Student: A phenylalanine in a helix near the target's N terminus offers its ring to an antibody Fv. The target is methylated-DNA--[protein]-cysteine S-methyltransferase, a DNA repair protein.

Target sequence: MTVKFQEAVLNRVKQIPKGKVTTYGEIARVITGTVTAARAVGQAVARNQYPIIIPCHRVVRSSGDLGGYSLGLDKKIGLLSAEGIEIIGGKILNFEQVLFLFQEKNKRRKSSCVLIRSL

Starting antibody: VH: QVQLVQSGAEVKKPGSSVKVSCKASGYTSISASDNWVRQAPGQGLEYLGIIYPYHGTANYNEKFKGRVTITADKSTSTAYMELSSLRSEDTAVYYCARTQPDKDNDLYGVHVWGQGTMVTVSS VL: DVVMTQSPLSLPVTLGQPASISCRSSQSAENEYGLTYLYWFQQRPGQSPRRLIYQVSNRDSGVPDRFSGSGSGTDFTLKISRVEAEDVGVYYCMQERSGLWTFGQGTKLEIK

A model of the two together, with the target as the first chain:
């Protein structure tokens, strides 16, 4: 895993709004175009040296389970709860309502022109 | 975990279109991707394109751009591949394949294939 | 435009003996992030393909440990330490880049 990849991951983590979470797979998708990089995303998040400033506590599993956190699971729960996210039994309640998805879905469109869309 | 079931075999005339469905059942994920691959009789695997069903974005092998359309219906967990302007060279088995995070370890991408759909293009 | 070239295209092997299949990419399979999305698939006669190896060397769930993948850059290898009758079929390498797949031509493994 390169420094460039870790920087890309942590830059995406910075974009997760307070009170929202995303998944390792969603970060992998938006950076690399495949969910198969989720393990590398998990490693990059685990190596985050600034966990409060770069909010890696907002990265969770696709099931709504919290996953790991460099400062421990109790701290992750506390940070998320302080942001208004309810957690019961290690799972995020109302997961779909707090899920953040990155908007960069299809960058291969080179124009926002309506005529191009109708093709 | 996840299983893919495709629509049945089709016989088509040149110049027509075919739409193959691929229904996912069992555990499914918002991070899933569905890929379409075909295999002409006695030949290798040929890639058509991808869709992310939850996001709805698709991308295509340039060879098929303009003739292939890949869509998904989240409410029925079904992806579709439509190929237009059919030629005899399009006779093949068409497969869908899904990659998605595992239910218990979403750092691992589960990878499964449908059973295939034979499409025969003949006059 | 990436081309994946497999060698050999036909591989007759005696039961119980090792087999080795090479895959060469026309460009480095390592992306700008240092990740290598190189995969191996097995297609038994009359069946759908099955992923064996993901990301160069990781065995998929349920794949026997007699299968191993290795390599880097442009050169990759699938090895079967002791071929069994059930290993008959066609093996494909594949590279994934920006979500799009490129397959090798396939290697037909058959028992002598």
């Amino acid at each position: 895993m390169t420094v460039k990849f870790q920087e890309a991951v942590l830059n995406r983590v910075k974009q997760i709004p307070k009170g929202k979470v995303t998944t390792y797979g969603e970060i992998a998708r938006v950076i690399t175009g495949t969910v198969t990089a989720a393990r590398a995303v998990g490693q990059a998040v685990a190596r985050n040296q600034y966990p409060i400033i770069i909010p890696c506590h907002r990265v969770v599993r696709s099931s709504g389970d919290l996953g790991g956190y460099s400062l421990g699971l109790d701290k992750k729960i506390g940070l998320l709860s302080a942001e208004g996210i309810e957690i019961i039994g290690g799972k995020i309640l109302n997961f779909e309502q707090v899920l953040f998805l990155f908007q960069e879905k299809n960058k291969r469109r080179k124009s926002s022109c309506v005529l191009i869309r109708s093709l | 975990q996840v299983q893919l079931v495709q629509s049945g075999a089709e016989v088509k005339k040149p110049g027509s279109s075919v739409k193959v469905s691929c229904k996912a059942s069992g555990y499914t994920s918002i991070s899933a991707s569905d890929n379409w691959v075909r295999q002409a009789p006695g030949q290798g695997l040929e890639y058509l394109g991808i869709i992310y069903p939850y996001h709805g974005t698709a991308n295509y092998n340039e060879k098929f751009k303009g003739r292939v359309t890949i869509t998904a219906d989240k409410s029925t967990s079904t992806a579709y591949m439509e190929l237009s302007s059919l030629r005899s060279e399009d006779t093949a088995v068409y497969y869908c394949a899904r990659t998605q995070p595992d239910k218990d370890n979403d750092l691992y991408g589960v990878h499964v294939w449908g059973q295939g759909t034979m499409v025969t293009v003949s006059s | 435009d990436v081309v994946m070239t497999q060698s050999p295209l036909s591989l007759p092997v005696t039961l119980g003996q090792p087999a080795s299949i090479s895959c060469r990419s026309s460009q480095s399979a390592e992306n700008e992030y240092g990740l290598t999305y190189l995969y191996w698939f097995q297609q038994r006669p009359g069946q759908s393909p099955r992923r064996l190896i993901y990301q160069v060397s990781n065995r998929d769930s349920g794949v026997p440990d007699r299968f191993s993948g290795s390599g880097s850059g442009t050169d990759f290898t699938l090895k079967i330490s002791r071929v069994e009758a059930e290993d008959v079929g066609v093996y494909y390498c594949m590279q994934e880049r920006s979500g799009l797949w490129t397959f090798g031509q396939g290697t037909k493994l058959e028992i002598k």

How should I read the mutants?

Tutor: Every structure and outcome here is computed, and none is measured. Each mutant is compared with the baseline, the best design so far. Numbering runs sequentially along each chain, without an antibody scheme, and that target phenylalanine is F5.

Student: Light Y39 hydrogen-bonds to target T36. What does Y39K do?

Tutor: Predicted affinity falls, and the starting design stays the baseline. No reliable pose emerges, but a flexible, charged lysine probably cannot stand in for a hydroxyl held on a rigid ring.

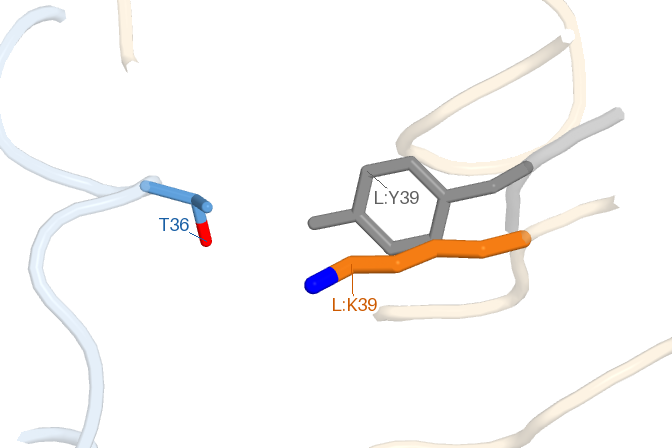
Light Y39K is shown beside target T36, with the old side chain gray, the new one orange and the target's residues blue. Only one of the repeated predictions is pictured each time, with dashes for its possible hydrogen bonds; the text follows the consensus of the predictions, so the two can differ.

Student: Heavy D106 lies against target R61 and S62, hydrogen-bonding to the serine's backbone and side chain. What about D106M?

Tutor: Predicted affinity falls sharply, and the new contacts are uncertain. Methionine lacks the carboxylate that accepts those bonds, and likely also forfeits an attraction to the positive arginine.

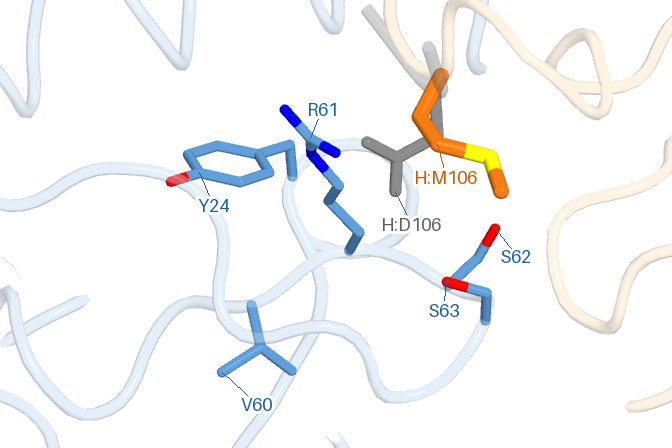
Heavy D106M is shown with target Y24, R61 and S62.

Student: Light L35 touches target F5 and A40. How does L35T compare?

Tutor: It lowers predicted affinity. The model cannot place this mutant with confidence, but threonine is shorter and more polar, so it may cover that nonpolar patch less well.

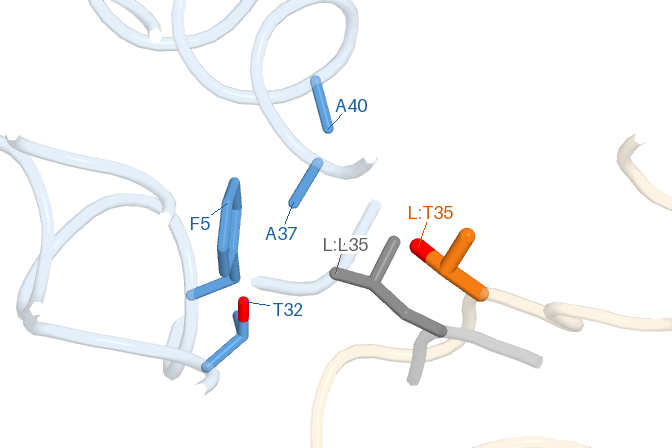
Light L35T appears among target F5, T32, A37 and A40.

Student: Heavy Y54 hydrogen-bonds to target E96 and rests against target L101. And with Y54I?

Tutor: Predicted affinity falls, with no dependable structure to inspect. Isoleucine is still hydrophobic, but the missing hydroxyl or the ring's lost reach could account for the cost.

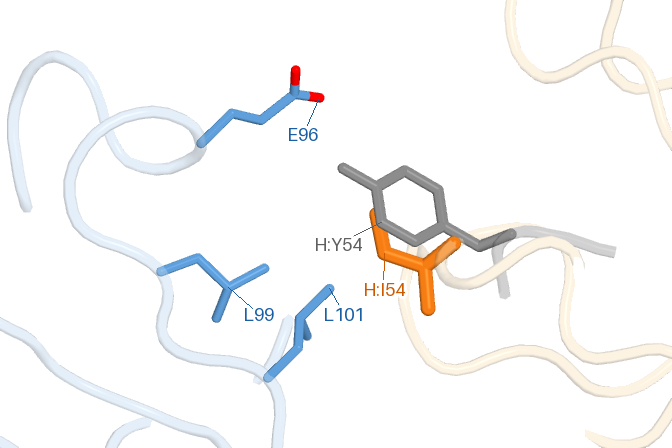
Heavy Y54I is drawn with target E96, L99 and L101.

Student: Light Y37 lies across target T32, T34 and A37. What happens with Y37K?

Tutor: There is a fall in predicted affinity. Where the lysine sits is unclear; presumably a thin, charged chain suits these small, neutral residues less than a broad ring does.

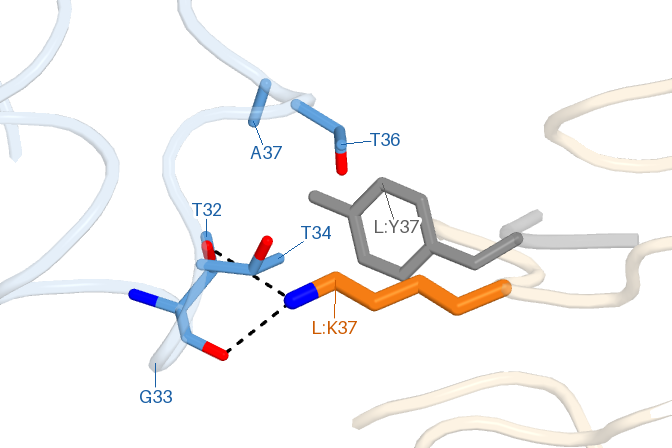
Light Y37K is shown near target T32, T34 and A37.

Student: Heavy Y27 only grazes target S62. Does Y27L matter?

Tutor: Yes, predicted affinity falls. The pose is unresolved, and so faint a contact does not explain the result. The ring may help shape its own loop, CDR-H1.

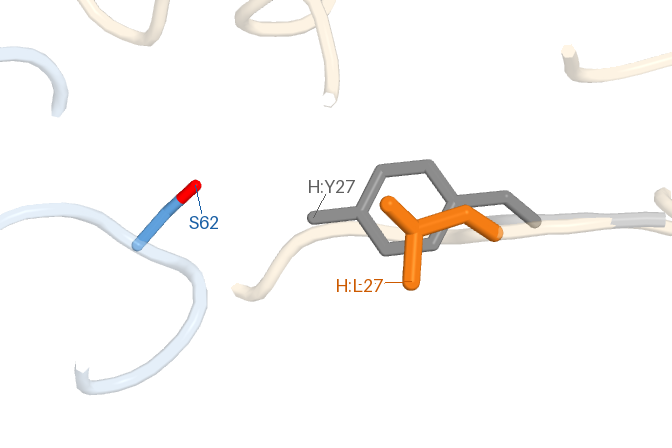
Heavy Y27L appears with target S62.

Student: Back at light L35, beside target F5 and A40, what does L35W give?

Tutor: Lower predicted affinity, and no trustworthy pose. Tryptophan may be too bulky here. Taken with threonine, it suggests a preference for a medium-sized nonpolar side chain.

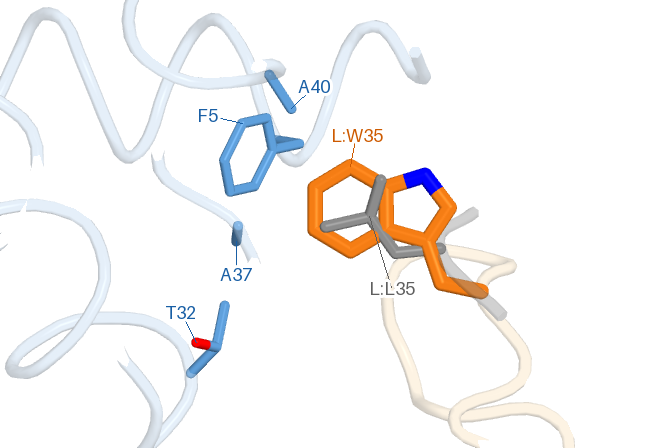
Light L35W is drawn among target F5, T32, A37 and A40.

Student: Heavy S29 just brushes target S62. What about S29T?

Tutor: Predicted affinity falls. The complex is too uncertain to read, and the old contact offers little explanation, though an added methyl might crowd the loop.

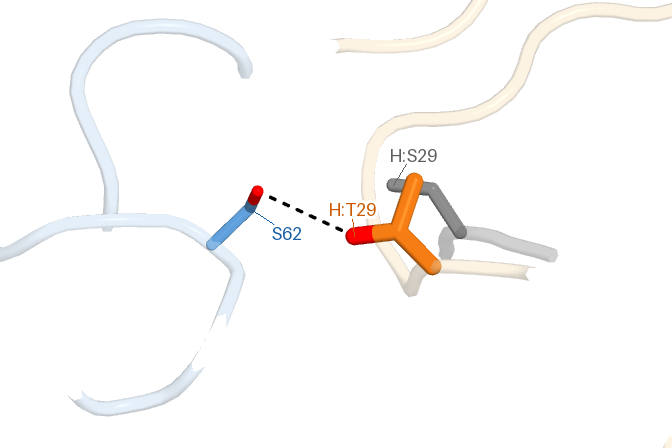
Heavy S29T is shown with target S62.

Student: Light Y33 nestles among target K4, F5, A8 and I31, while its backbone hydrogen-bonds to target T2. How does Y33R fare?

Tutor: The fall in predicted affinity is large, and no convincing pose remains. Arginine probably loses the aromatic fit while bringing positive charge close to target K4.

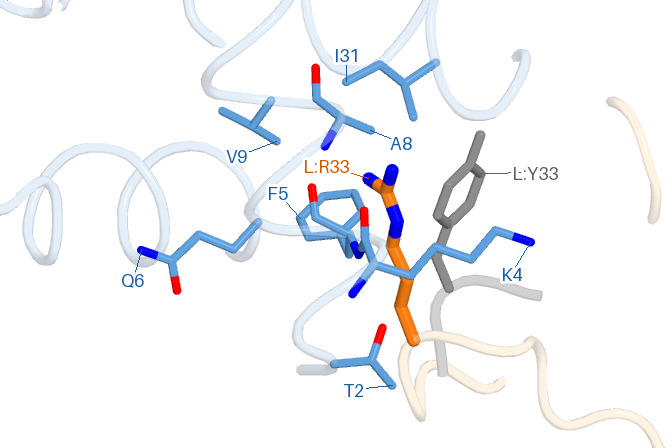
Light Y33R, overlaid on the baseline's pose, is shown with target T2, K4, F5, A8 and I31.

Student: Light Q55 hydrogen-bonds to the backbone of target T36. What follows from Q55Y?

Tutor: Predicted affinity falls, so the baseline is still the starting design. The new geometry is in doubt, but a stiff ring may not fit where the slimmer amide reaches the backbone.

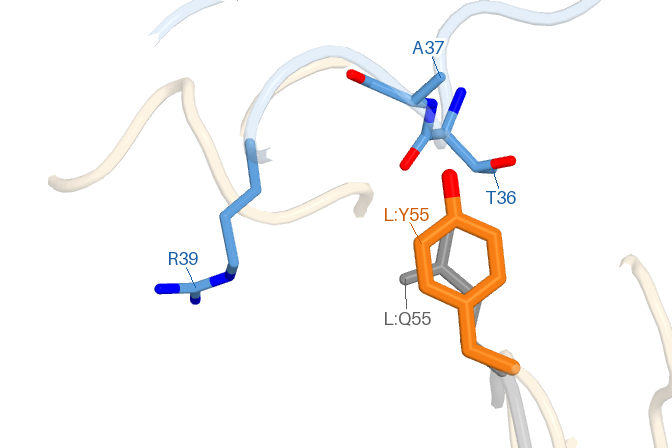
Light Q55Y appears beside target T36, A37 and R39.

Student: Heavy I30 leans on target L99. What does I30P do?

Tutor: Predicted affinity rises, and this mutant becomes the baseline. Proline contacts both target L99 and L101. Elsewhere, heavy S31 gains a hydrogen bond to target E26, heavy Y52 settles against target G33, and heavy P101 meets target V35. Meanwhile light Y37 leaves target A37, and light Y39 and Q55 lose their hydrogen bonds to target T36. Proline restricts the backbone, so it may hold CDR-H1 in a shape that seats the heavy chain better.

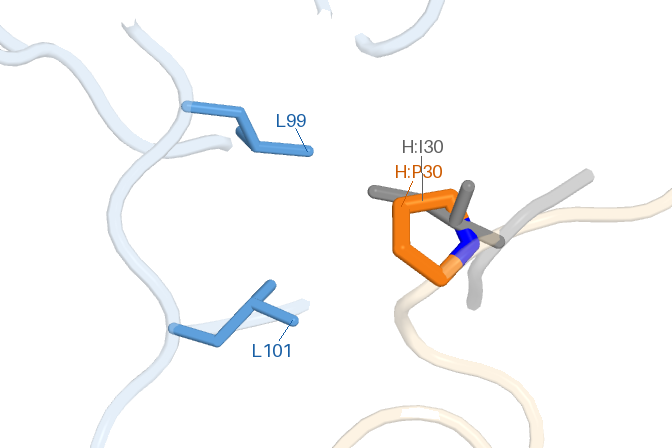
Heavy I30P is drawn with target L99 and L101.

Student: In this baseline, heavy S31 touches target E26 and hydrogen-bonds to it. What about S31I?

Tutor: Predicted affinity falls steeply, so serine stays. Without a reliable pose, the likely reading is that isoleucine removes the bond and pushes nonpolar bulk against a carboxylate.

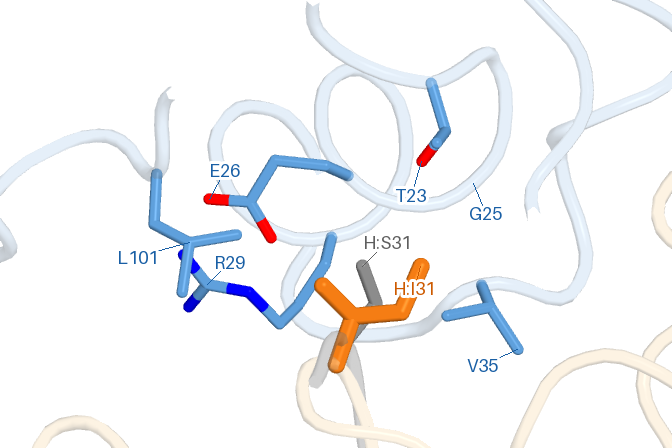
Heavy S31I is shown among target G25, E26, R29 and V35.

Student: Heavy G109 scarcely reaches target V35. How does G109A compare?

Tutor: Predicted affinity rises greatly, and the change joins heavy I30P in the baseline. Alanine now sits against target V35, and light Q55 gains contact with target T36. The methyl plausibly fills a small gap, and replacing glycine may also steady CDR-H3.

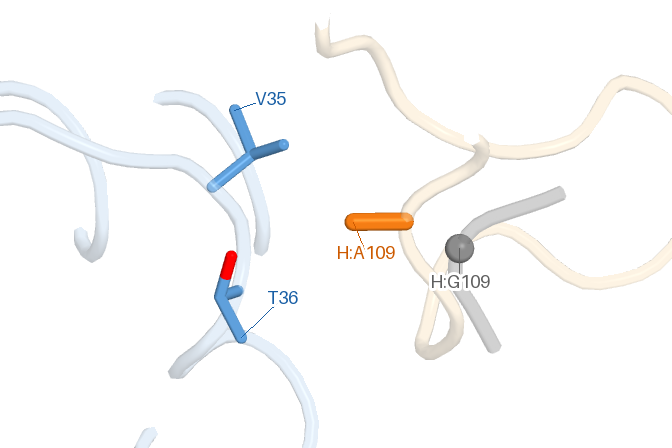
Heavy G109A appears beside target V35 and T36.

Student: Light Y37 now hydrogen-bonds to target T32 and contacts target T32, T34 and A37. What happens with Y37F?

Tutor: It brings a rise in predicted affinity and is carried forward. Phenylalanine touches the same residues without the hydrogen bond. Alongside Y37K, this suggests that the ring is what counts; the hydroxyl's bond may not repay the cost of shedding water.

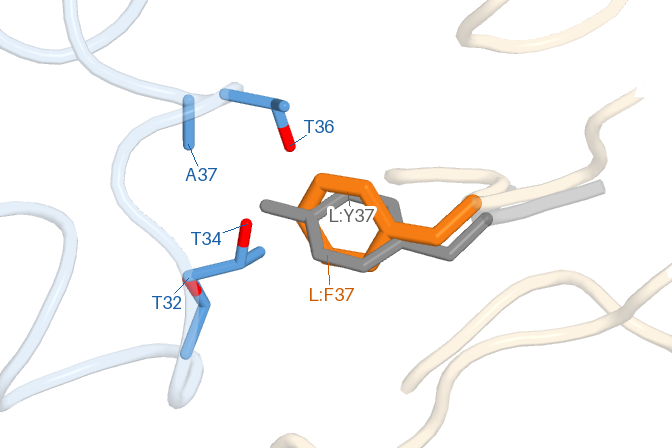
Light Y37F is drawn with target T32, T34, T36 and A37.

Student: Which design ranks highest overall?

Tutor: The one with heavy I30P/G109A and light Y37F. Its predicted affinity is far above the starting design's, and its interface is modelled with confidence.

Its sequence: VH: QVQLVQSGAEVKKPGSSVKVSCKASGYTSPSASDNWVRQAPGQGLEYLGIIYPYHGTANYNEKFKGRVTITADKSTSTAYMELSSLRSEDTAVYYCARTQPDKDNDLYAVHVWGQGTMVTVSS VL: DVVMTQSPLSLPVTLGQPASISCRSSQSAENEYGLTFLYWFQQRPGQSPRRLIYQVSNRDSGVPDRFSGSGSGTDFTLKISRVEAEDVGVYYCMQERSGLWTFGQGTKLEIK

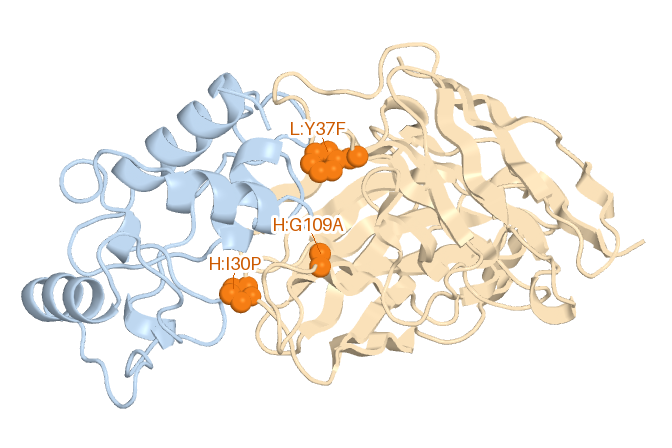
The whole final complex shows the target in pale blue, the antibody in pale orange and the side chains that differ from the start as orange spheres.

Student: So what does this target want from a binder?

Tutor: The predictions favor close, mostly nonpolar cover for its N-terminal helix and the stretch from target T32 to A37. On the light chain, that means aromatic Y33 and medium-sized L35 around target F5, the ring of F37 over target T32 and T34, and the Y39 hydroxyl toward target T36. On the heavy chain, it means small A109 against target V35, and rigid P30 beside target L99 and L101.

They also favor short polar partners: heavy S31 for target E26, and acidic heavy D106, which in the final model forms a salt bridge with target R61 and hydrogen bonds with target S62. Heavy Y52, H55 and L107 and light E32 make contacts too, though no mutant tests them.

They disfavor positive charge in place of the light chain's contacting rings, hydrophobic replacements for those polar partners, and large rings at light 35 or 55. Heavy Y27, S29 and Y54 also outrank their tested replacements, although none is a main contact in the final model, so even peripheral positions are best changed with care.